Interviewer: The target is a DUF4258 domain-containing protein from Chryseobacterium: MFYLIFAKRFNSYEWKKYPQKRKYYLRSILKGGLIIGKQAEEVEQMLGRNESCSQMKNRWTYALNTDIKTHKKYFLAVYFENDTVIMVRKEFKTIL

The starting binder is a 125-residue nanobody: EVQLVESGGGLVQPGGSLTLSCAASGFTVSSHRMAWYRQAPGKKRELVAGIRKDGSTYLMDSVKGRFTISRDNAKNSVYLQMNSLRAEDTAVYYCATLKIVRLSDDEVKLIPILWGQGTLVTVSS

Predicted starting complex, target first:
Amino acid sequence: MFYLIFAKRFNSYEWKKYPQKRKYYLRSILKGGLIIGKQAEEVEQMLGRNESCSQMKNRWTYALNTDIKTHKKYFLAVYFENDTVIMVRKEFKTIL
Amino acid sequence: EVQLVESGGGLVQPGGSLTLSCAASGFTVSSHRMAWYRQAPGKKRELVAGIRKDGSTYLMDSVKGRFTISRDNAKNSVYLQMNSLRAEDTAVYYCATLKIVRLSDDEVKLIPILWGQGTLVTVSS
């Protein structure tokens, strides 16, 4: 909670190197609109390469935290139209 | 009343150039996300180019190197310079304002909220 009180300034190096810290940037990305409307090349520079194994060309994902108690693996989904971010969503998969 | 009015469309030969204009009234273009969309017959409206509040721009891949979006704050207008036009560029071109919409704590979208009437561009020999 306290680490979200002051809108944390996005740090690309920390995001890329420490996936366990990514959850602290979600307010900036989602509510703050940090990446919405940006180009795919800029998103790659900021967030790194798409981490999805999916063949969906217009959807990139980035791992967030795993909640062991609820068996949910969280990730950030970034959706593109013509290389432009048109939607960003926090999603999860149930893991067993 | 807020309004967007496009102009500058017309008939042009392949390889030719056109400049589209989008005049805004009732708000300041530099305070908003502005974009050009186009709609070819029988197809969905697609994003072509946009300009952010800070002046940075983006373009769809198929028009990179040929089209340029710009803004003139003194005239409260946005422009689309189209060079090296091709038959597949034929469409009605629309100016729009975009808004970031938070659908939930976990979802944000960029959506068009105000449209102009459109201006027809026909590329034909």

Where do they meet?

Designer: The binder's CDR3 pairs with a target strand through backbone hydrogen bonds to that strand's Ile86, Val88 and Lys90. CDR2 meets the target loop from Gly37 to Gln39, and the framework lies near target Asn82 to Thr84. Numbering is sequential along each chain, with no antibody scheme, and residues are the binder's unless assigned to the target. Every structure and outcome here is computed rather than measured.

Interviewer: Does p.Leu110Val make a better or a worse binder?

Designer: A worse one, by prediction. This CDR3 position keeps its backbone bond and its packing against target Ile36 and Ile86, but Leu59 loses its backbone bond to target Gln39 and other contacts shift. Shorter valine may seat the binder differently. The start remains the parent, the design that only an improved mutant replaces.

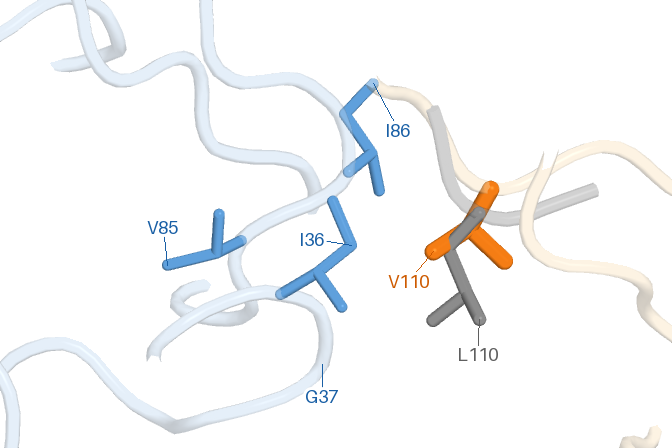
The p.Leu110Val swap by target Ile36 and Ile86, with the old side chain gray, the new one orange and target residues blue. Only one of the repeated predictions is pictured each time, with dashes for its possible hydrogen bonds; only those that persist from model to model count as bonds in the text.

Interviewer: Is p.Val108Met predicted to improve on the parent?

Designer: No, it is roughly equal. The longer CDR3 side chain trades target Leu30 for target Lys31, Gly33 and Ile36, while the backbone bond to target Val88 holds.

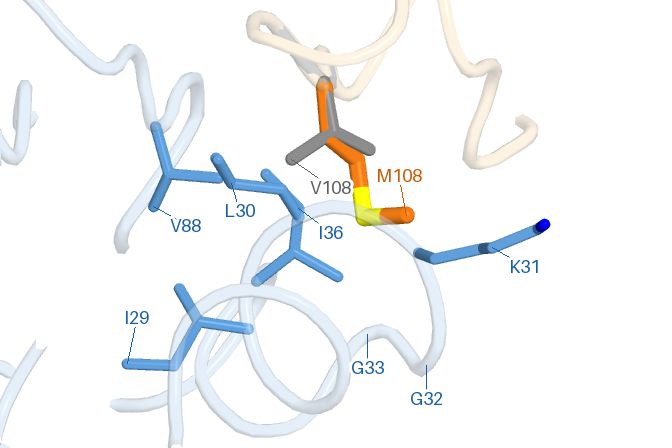
The p.Val108Met swap by target Leu30, Lys31, Ile36 and Val88.

Interviewer: What do p.Lys53Arg and p.Asp106Tyr together do to binding?

Designer: Modelled binding is essentially unchanged. Position 53 in CDR2 has no stable contact either way. In CDR3, tyrosine keeps aspartate's packing and backbone bond with target Lys90.

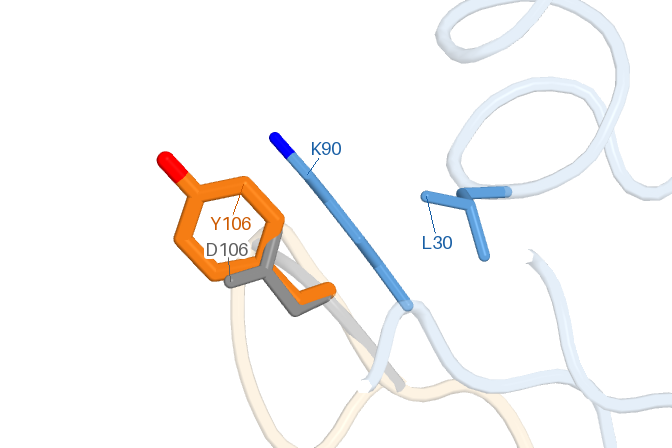
The p.Asp106Tyr swap by target Leu30 and Lys90.

Interviewer: How does p.Tyr58Thr change affinity?

Designer: It raises predicted affinity greatly, and this mutant becomes the parent. In CDR2, tyrosine rests against target Gln39 and Thr84, while threonine keeps only the former. Framework Leu47 gains packing and a backbone bond with target Glu81, and Arg52 exchanges contact with target Lys38 for a salt bridge to target Glu42. Removing the bulky ring plausibly lets this face settle better.

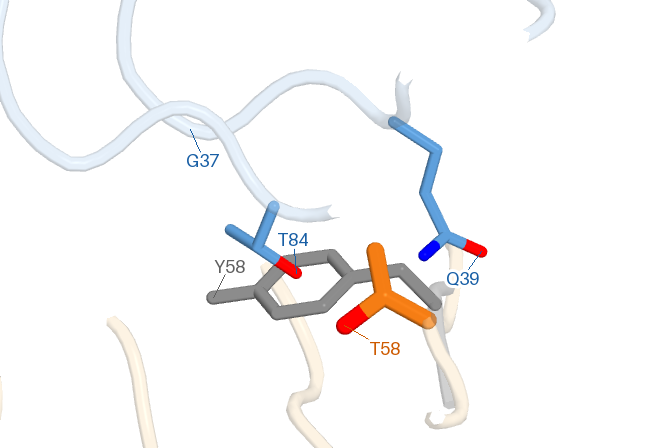
The p.Tyr58Thr swap by target Gly37, Gln39 and Thr84.

Interviewer: Which binds more strongly, the parent or a mutant with p.Ile100Trp and p.Lys109Glu?

Designer: The parent, by a wide predicted margin. Its CDR3 residues Ile100 and Lys109 touch target Ile36 and Met87 respectively, but the mutant cannot be placed reliably. Crowding by tryptophan, the charge reversal or both could be responsible.

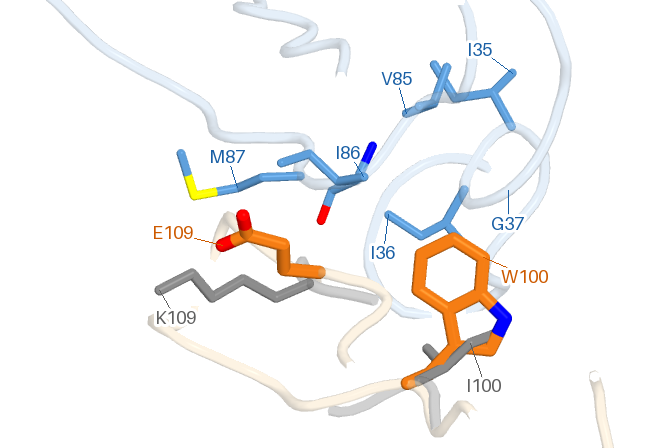
The p.Ile100Trp and p.Lys109Glu swaps laid onto the parent's pose, by target Ile36, Ile86 and Met87.

Interviewer: Is the binder better or worse with p.Asp106Ile?

Designer: It is predicted to be worse. Isoleucine retains both the packing and the backbone bond with target Lys90, so the contacts do not explain the loss.

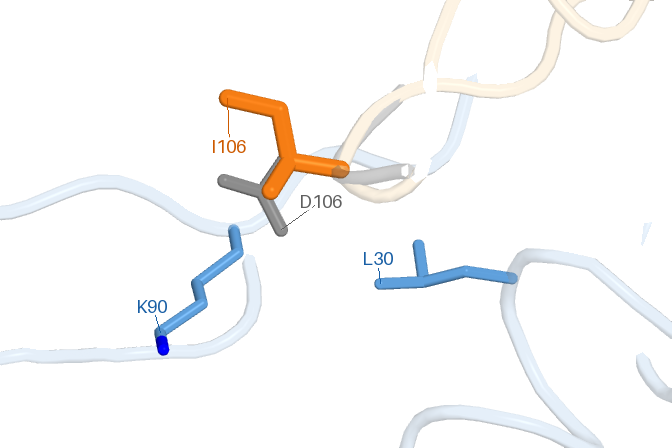
The p.Asp106Ile swap by target Leu30 and Lys90.

Interviewer: Would p.Lys109Arg be an improvement?

Designer: No, it computes as about equal. Both long, positive side chains lie against target Met87, though arginine also brings its charge near target Arg89.

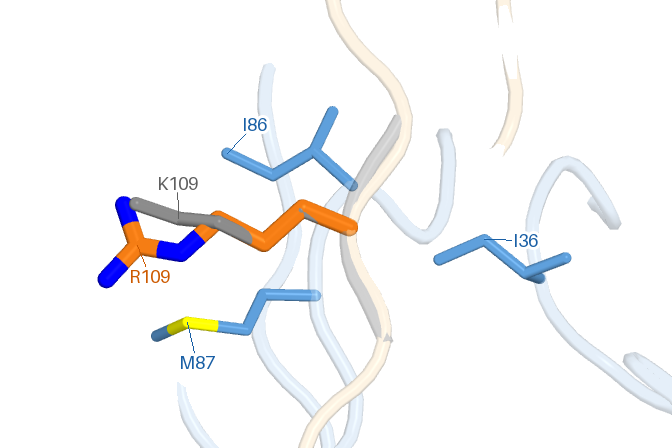
The p.Lys109Arg swap by target Ile86 and Met87.

Interviewer: What happens when p.Arg102Tyr accompanies p.Lys109Arg?

Designer: Predicted binding strengthens, and both swaps carry forward. In CDR3, Arg102 touches target Lys31 and bonds to its backbone. Tyrosine gives up that bond but spreads across target Leu30, Lys31 and Gly33, while Val108 loses contact with that leucine. Arg109 behaves as before and is neutral alone, so tyrosine probably supplies the gain, perhaps by covering the helix without setting a positive charge beside its lysine.

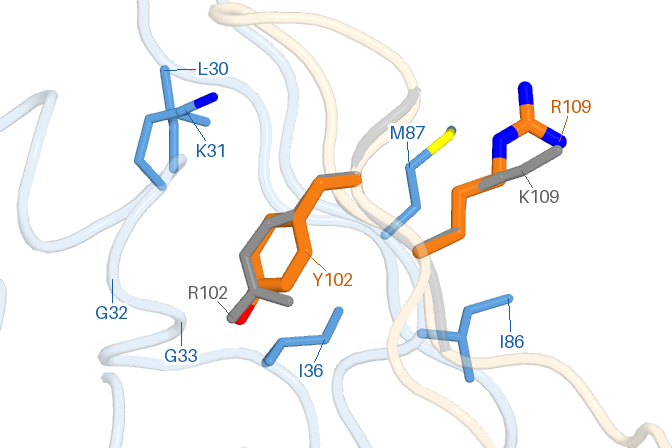
The p.Arg102Tyr and p.Lys109Arg swaps by target Leu30, Lys31, Gly33 and Met87.

Interviewer: Does p.Leu59Tyr move affinity?

Designer: Expected affinity stays about the same. This CDR2 residue bonds to target Gln39 through its backbone, which tyrosine does too.

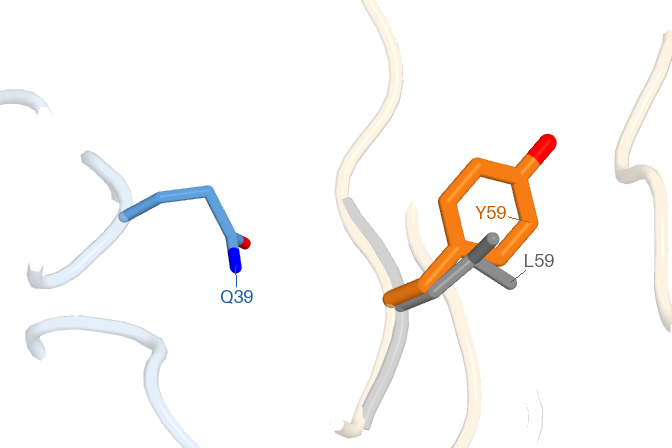
The p.Leu59Tyr swap by target Gln39.

Interviewer: How does p.Asp106Tyr alone rank against the parent?

Designer: They look equivalent in the predictions. The ring adds no new partner, and the packing and backbone bond with target Lys90 persist.

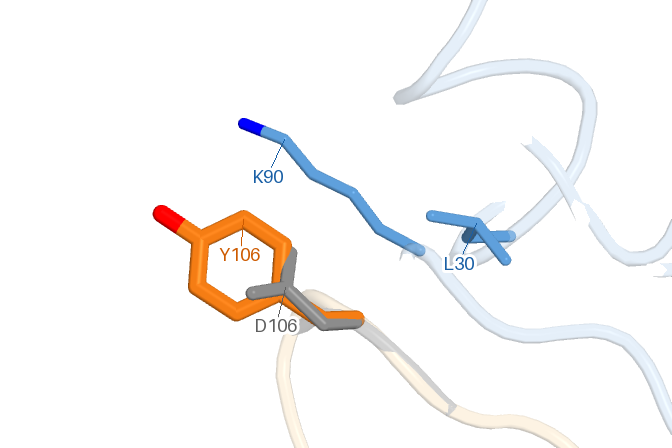
The p.Asp106Tyr swap by target Leu30 and Lys90.

Interviewer: Do p.Thr57Phe and p.Asp106Glu make a better or a worse binder?

Designer: Neither; the prediction is comparable. Position 57 in CDR2 only grazes target Gln39 with either residue. Glutamate, longer than aspartate, adds a salt bridge to the existing contacts with target Lys90, yet the pair brings no net benefit.

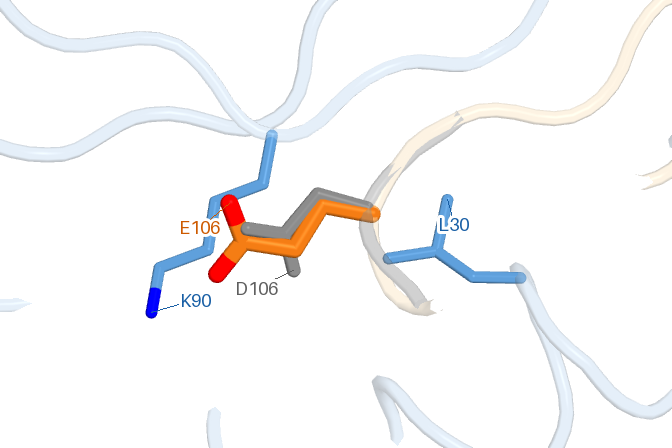
The p.Asp106Glu swap by target Leu30 and Lys90.

Interviewer: Is p.Glu107Val predicted to be a step forward?

Designer: No, it is roughly level. Valine still lies against target Met87 and Arg89 but loses the salt bridge to the latter. Meanwhile Val108 regains target Leu30, and Arg109 is no longer close to target Arg89. These changes along CDR3 may cancel.

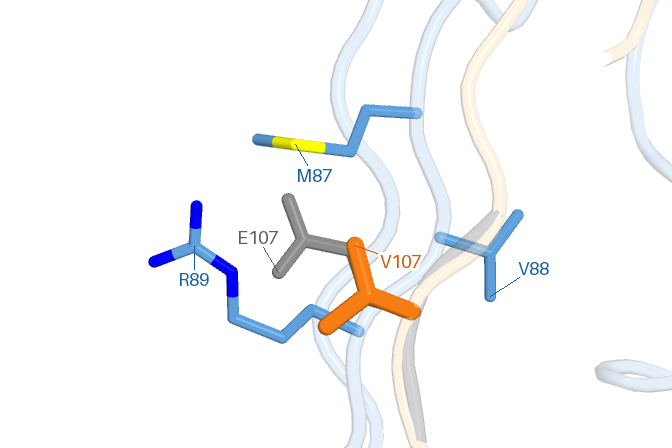
The p.Glu107Val swap by target Met87, Val88 and Arg89.

Interviewer: What consequence does p.Arg33Gln have?

Designer: Modelled binding becomes stronger, making this mutant the parent. In CDR1, arginine only brushes target Ile36 and Gly37, whereas glutamine hydrogen-bonds to that glycine's backbone. Arg52 and Thr58 also come against target Lys38, despite the arginine's like charge. A shorter, neutral side chain may fit this loop more comfortably.

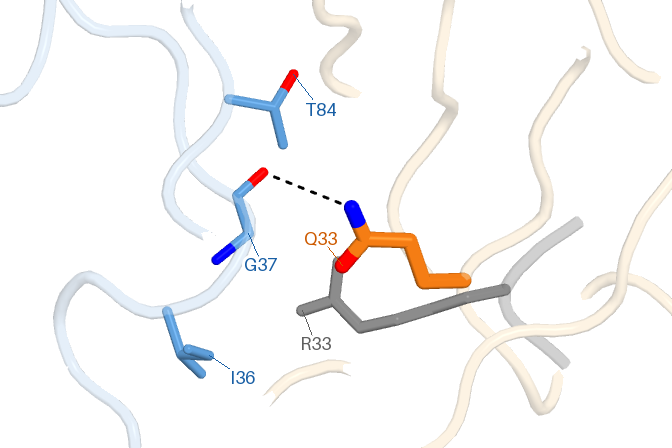
The p.Arg33Gln swap by target Ile36, Gly37 and Thr84.

Interviewer: How does p.Arg52Asn affect affinity?

Designer: Predicted affinity hardly moves. Arginine's packing and like-charge approach to target Lys38 disappear, and Asp54 forms a salt bridge with that lysine. Asparagine bonds to the backbone of target Gly37, but Gln33 loses its own bond there, which suggests an even trade.

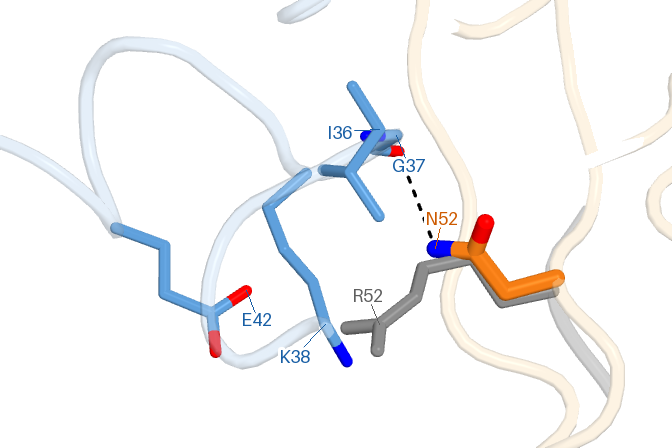
The p.Arg52Asn swap by target Gly37, Lys38 and Glu42.

Interviewer: Rank p.Thr58Leu plus p.Leu59Arg against the parent.

Designer: The parent is predicted to bind far more strongly. Its Thr58 touches target Lys38 and Gln39 and by now hydrogen-bonds to target Thr84. Leucine touches target Gln39 and Thr84, as tyrosine does, and has no hydroxyl for that bond. Gln33 and Arg52 also lose their hold on the target loop. Arg59 keeps the backbone bond to target Gln39, so I suspect position 58, although neither swap is isolated.

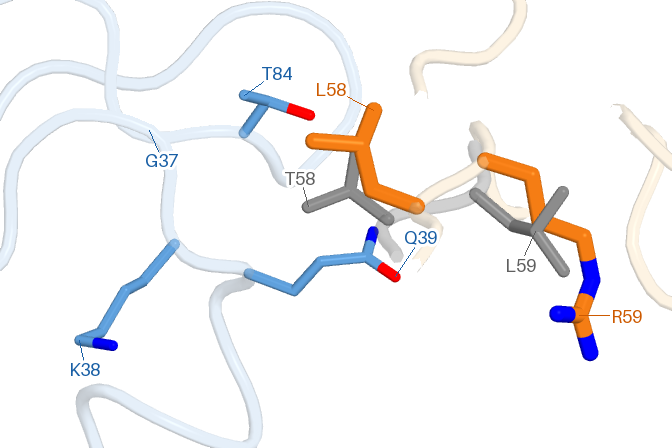
The p.Thr58Leu and p.Leu59Arg swaps by target Lys38, Gln39 and Thr84.

Interviewer: Is the binder better or worse after p.Arg109Lys?

Designer: Neither, by prediction. Lysine keeps the contact with target Met87 and avoids the like-charge approach to target Arg89. That supports Tyr102 as the source of the earlier paired gain.

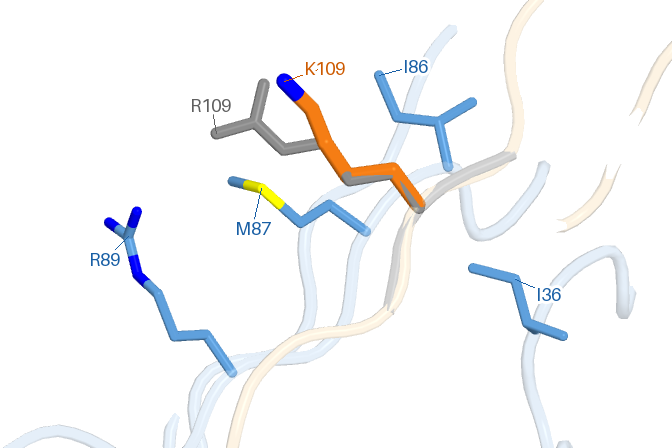
The p.Arg109Lys swap by target Met87 and Arg89.

Interviewer: Is p.Arg52Leu expected to improve on the parent?

Designer: No, they are about equal. Leucine lies against target Gly37 and Lys38 without arginine's positive charge, but Gln33 loses its bond to that glycine, possibly offsetting any relief.

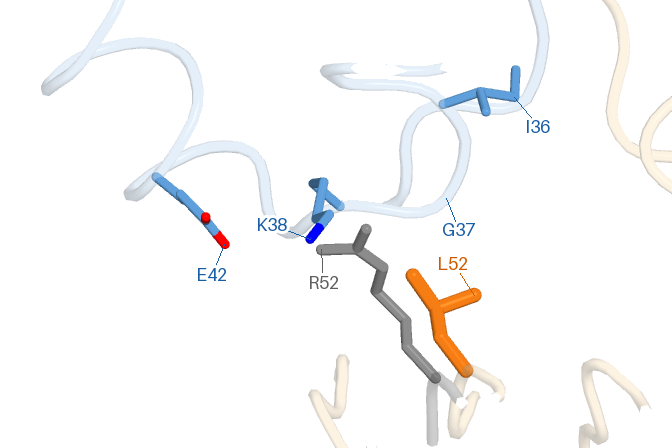
The p.Arg52Leu swap by target Gly37, Lys38 and Glu42.

Interviewer: Which design ranks best overall?

Designer: The one carrying p.Arg33Gln, p.Tyr58Thr, p.Arg102Tyr and p.Lys109Arg, which has a confidently modelled interface and is predicted to bind far better than the start: EVQLVESGGGLVQPGGSLTLSCAASGFTVSSHQMAWYRQAPGKKRELVAGIRKDGSTTLMDSVKGRFTISRDNAKNSVYLQMNSLRAEDTAVYYCATLKIVYLSDDEVRLIPILWGQGTLVTVSS

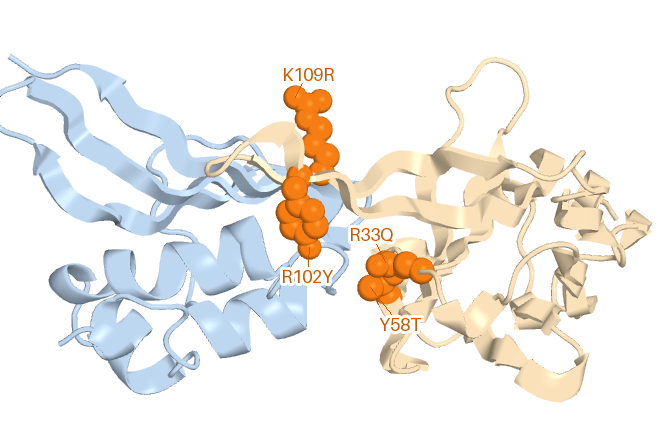
The whole final complex, with the target pale blue, the binder pale orange and side chains that differ from the start as orange spheres.

Interviewer: What does this target want from a binder?

Designer: The predictions favor a CDR3 whose backbone pairs with the target strand at binder positions 106, 108 and 110, with hydrophobic Ile100 and Leu110 against target Ile36. They prefer aromatic tyrosine at 102 over target Leu30 and Lys31. Facing the target loop from Gly37 to Gln39, they favor small, polar threonine at 58 and neutral glutamine at 33, with the framework settled against target Glu81 to Thr84.

Positions 52, 107 and 108 tolerate the alternatives tried, 109 takes lysine or arginine, and an extra salt bridge is no assurance of a gain. The predictions argue against valine at 110, isoleucine at 106 and probably bulk at 58. They also strongly disfavor Trp100 with Glu109 and Leu58 with Arg59, each judged only as a pair.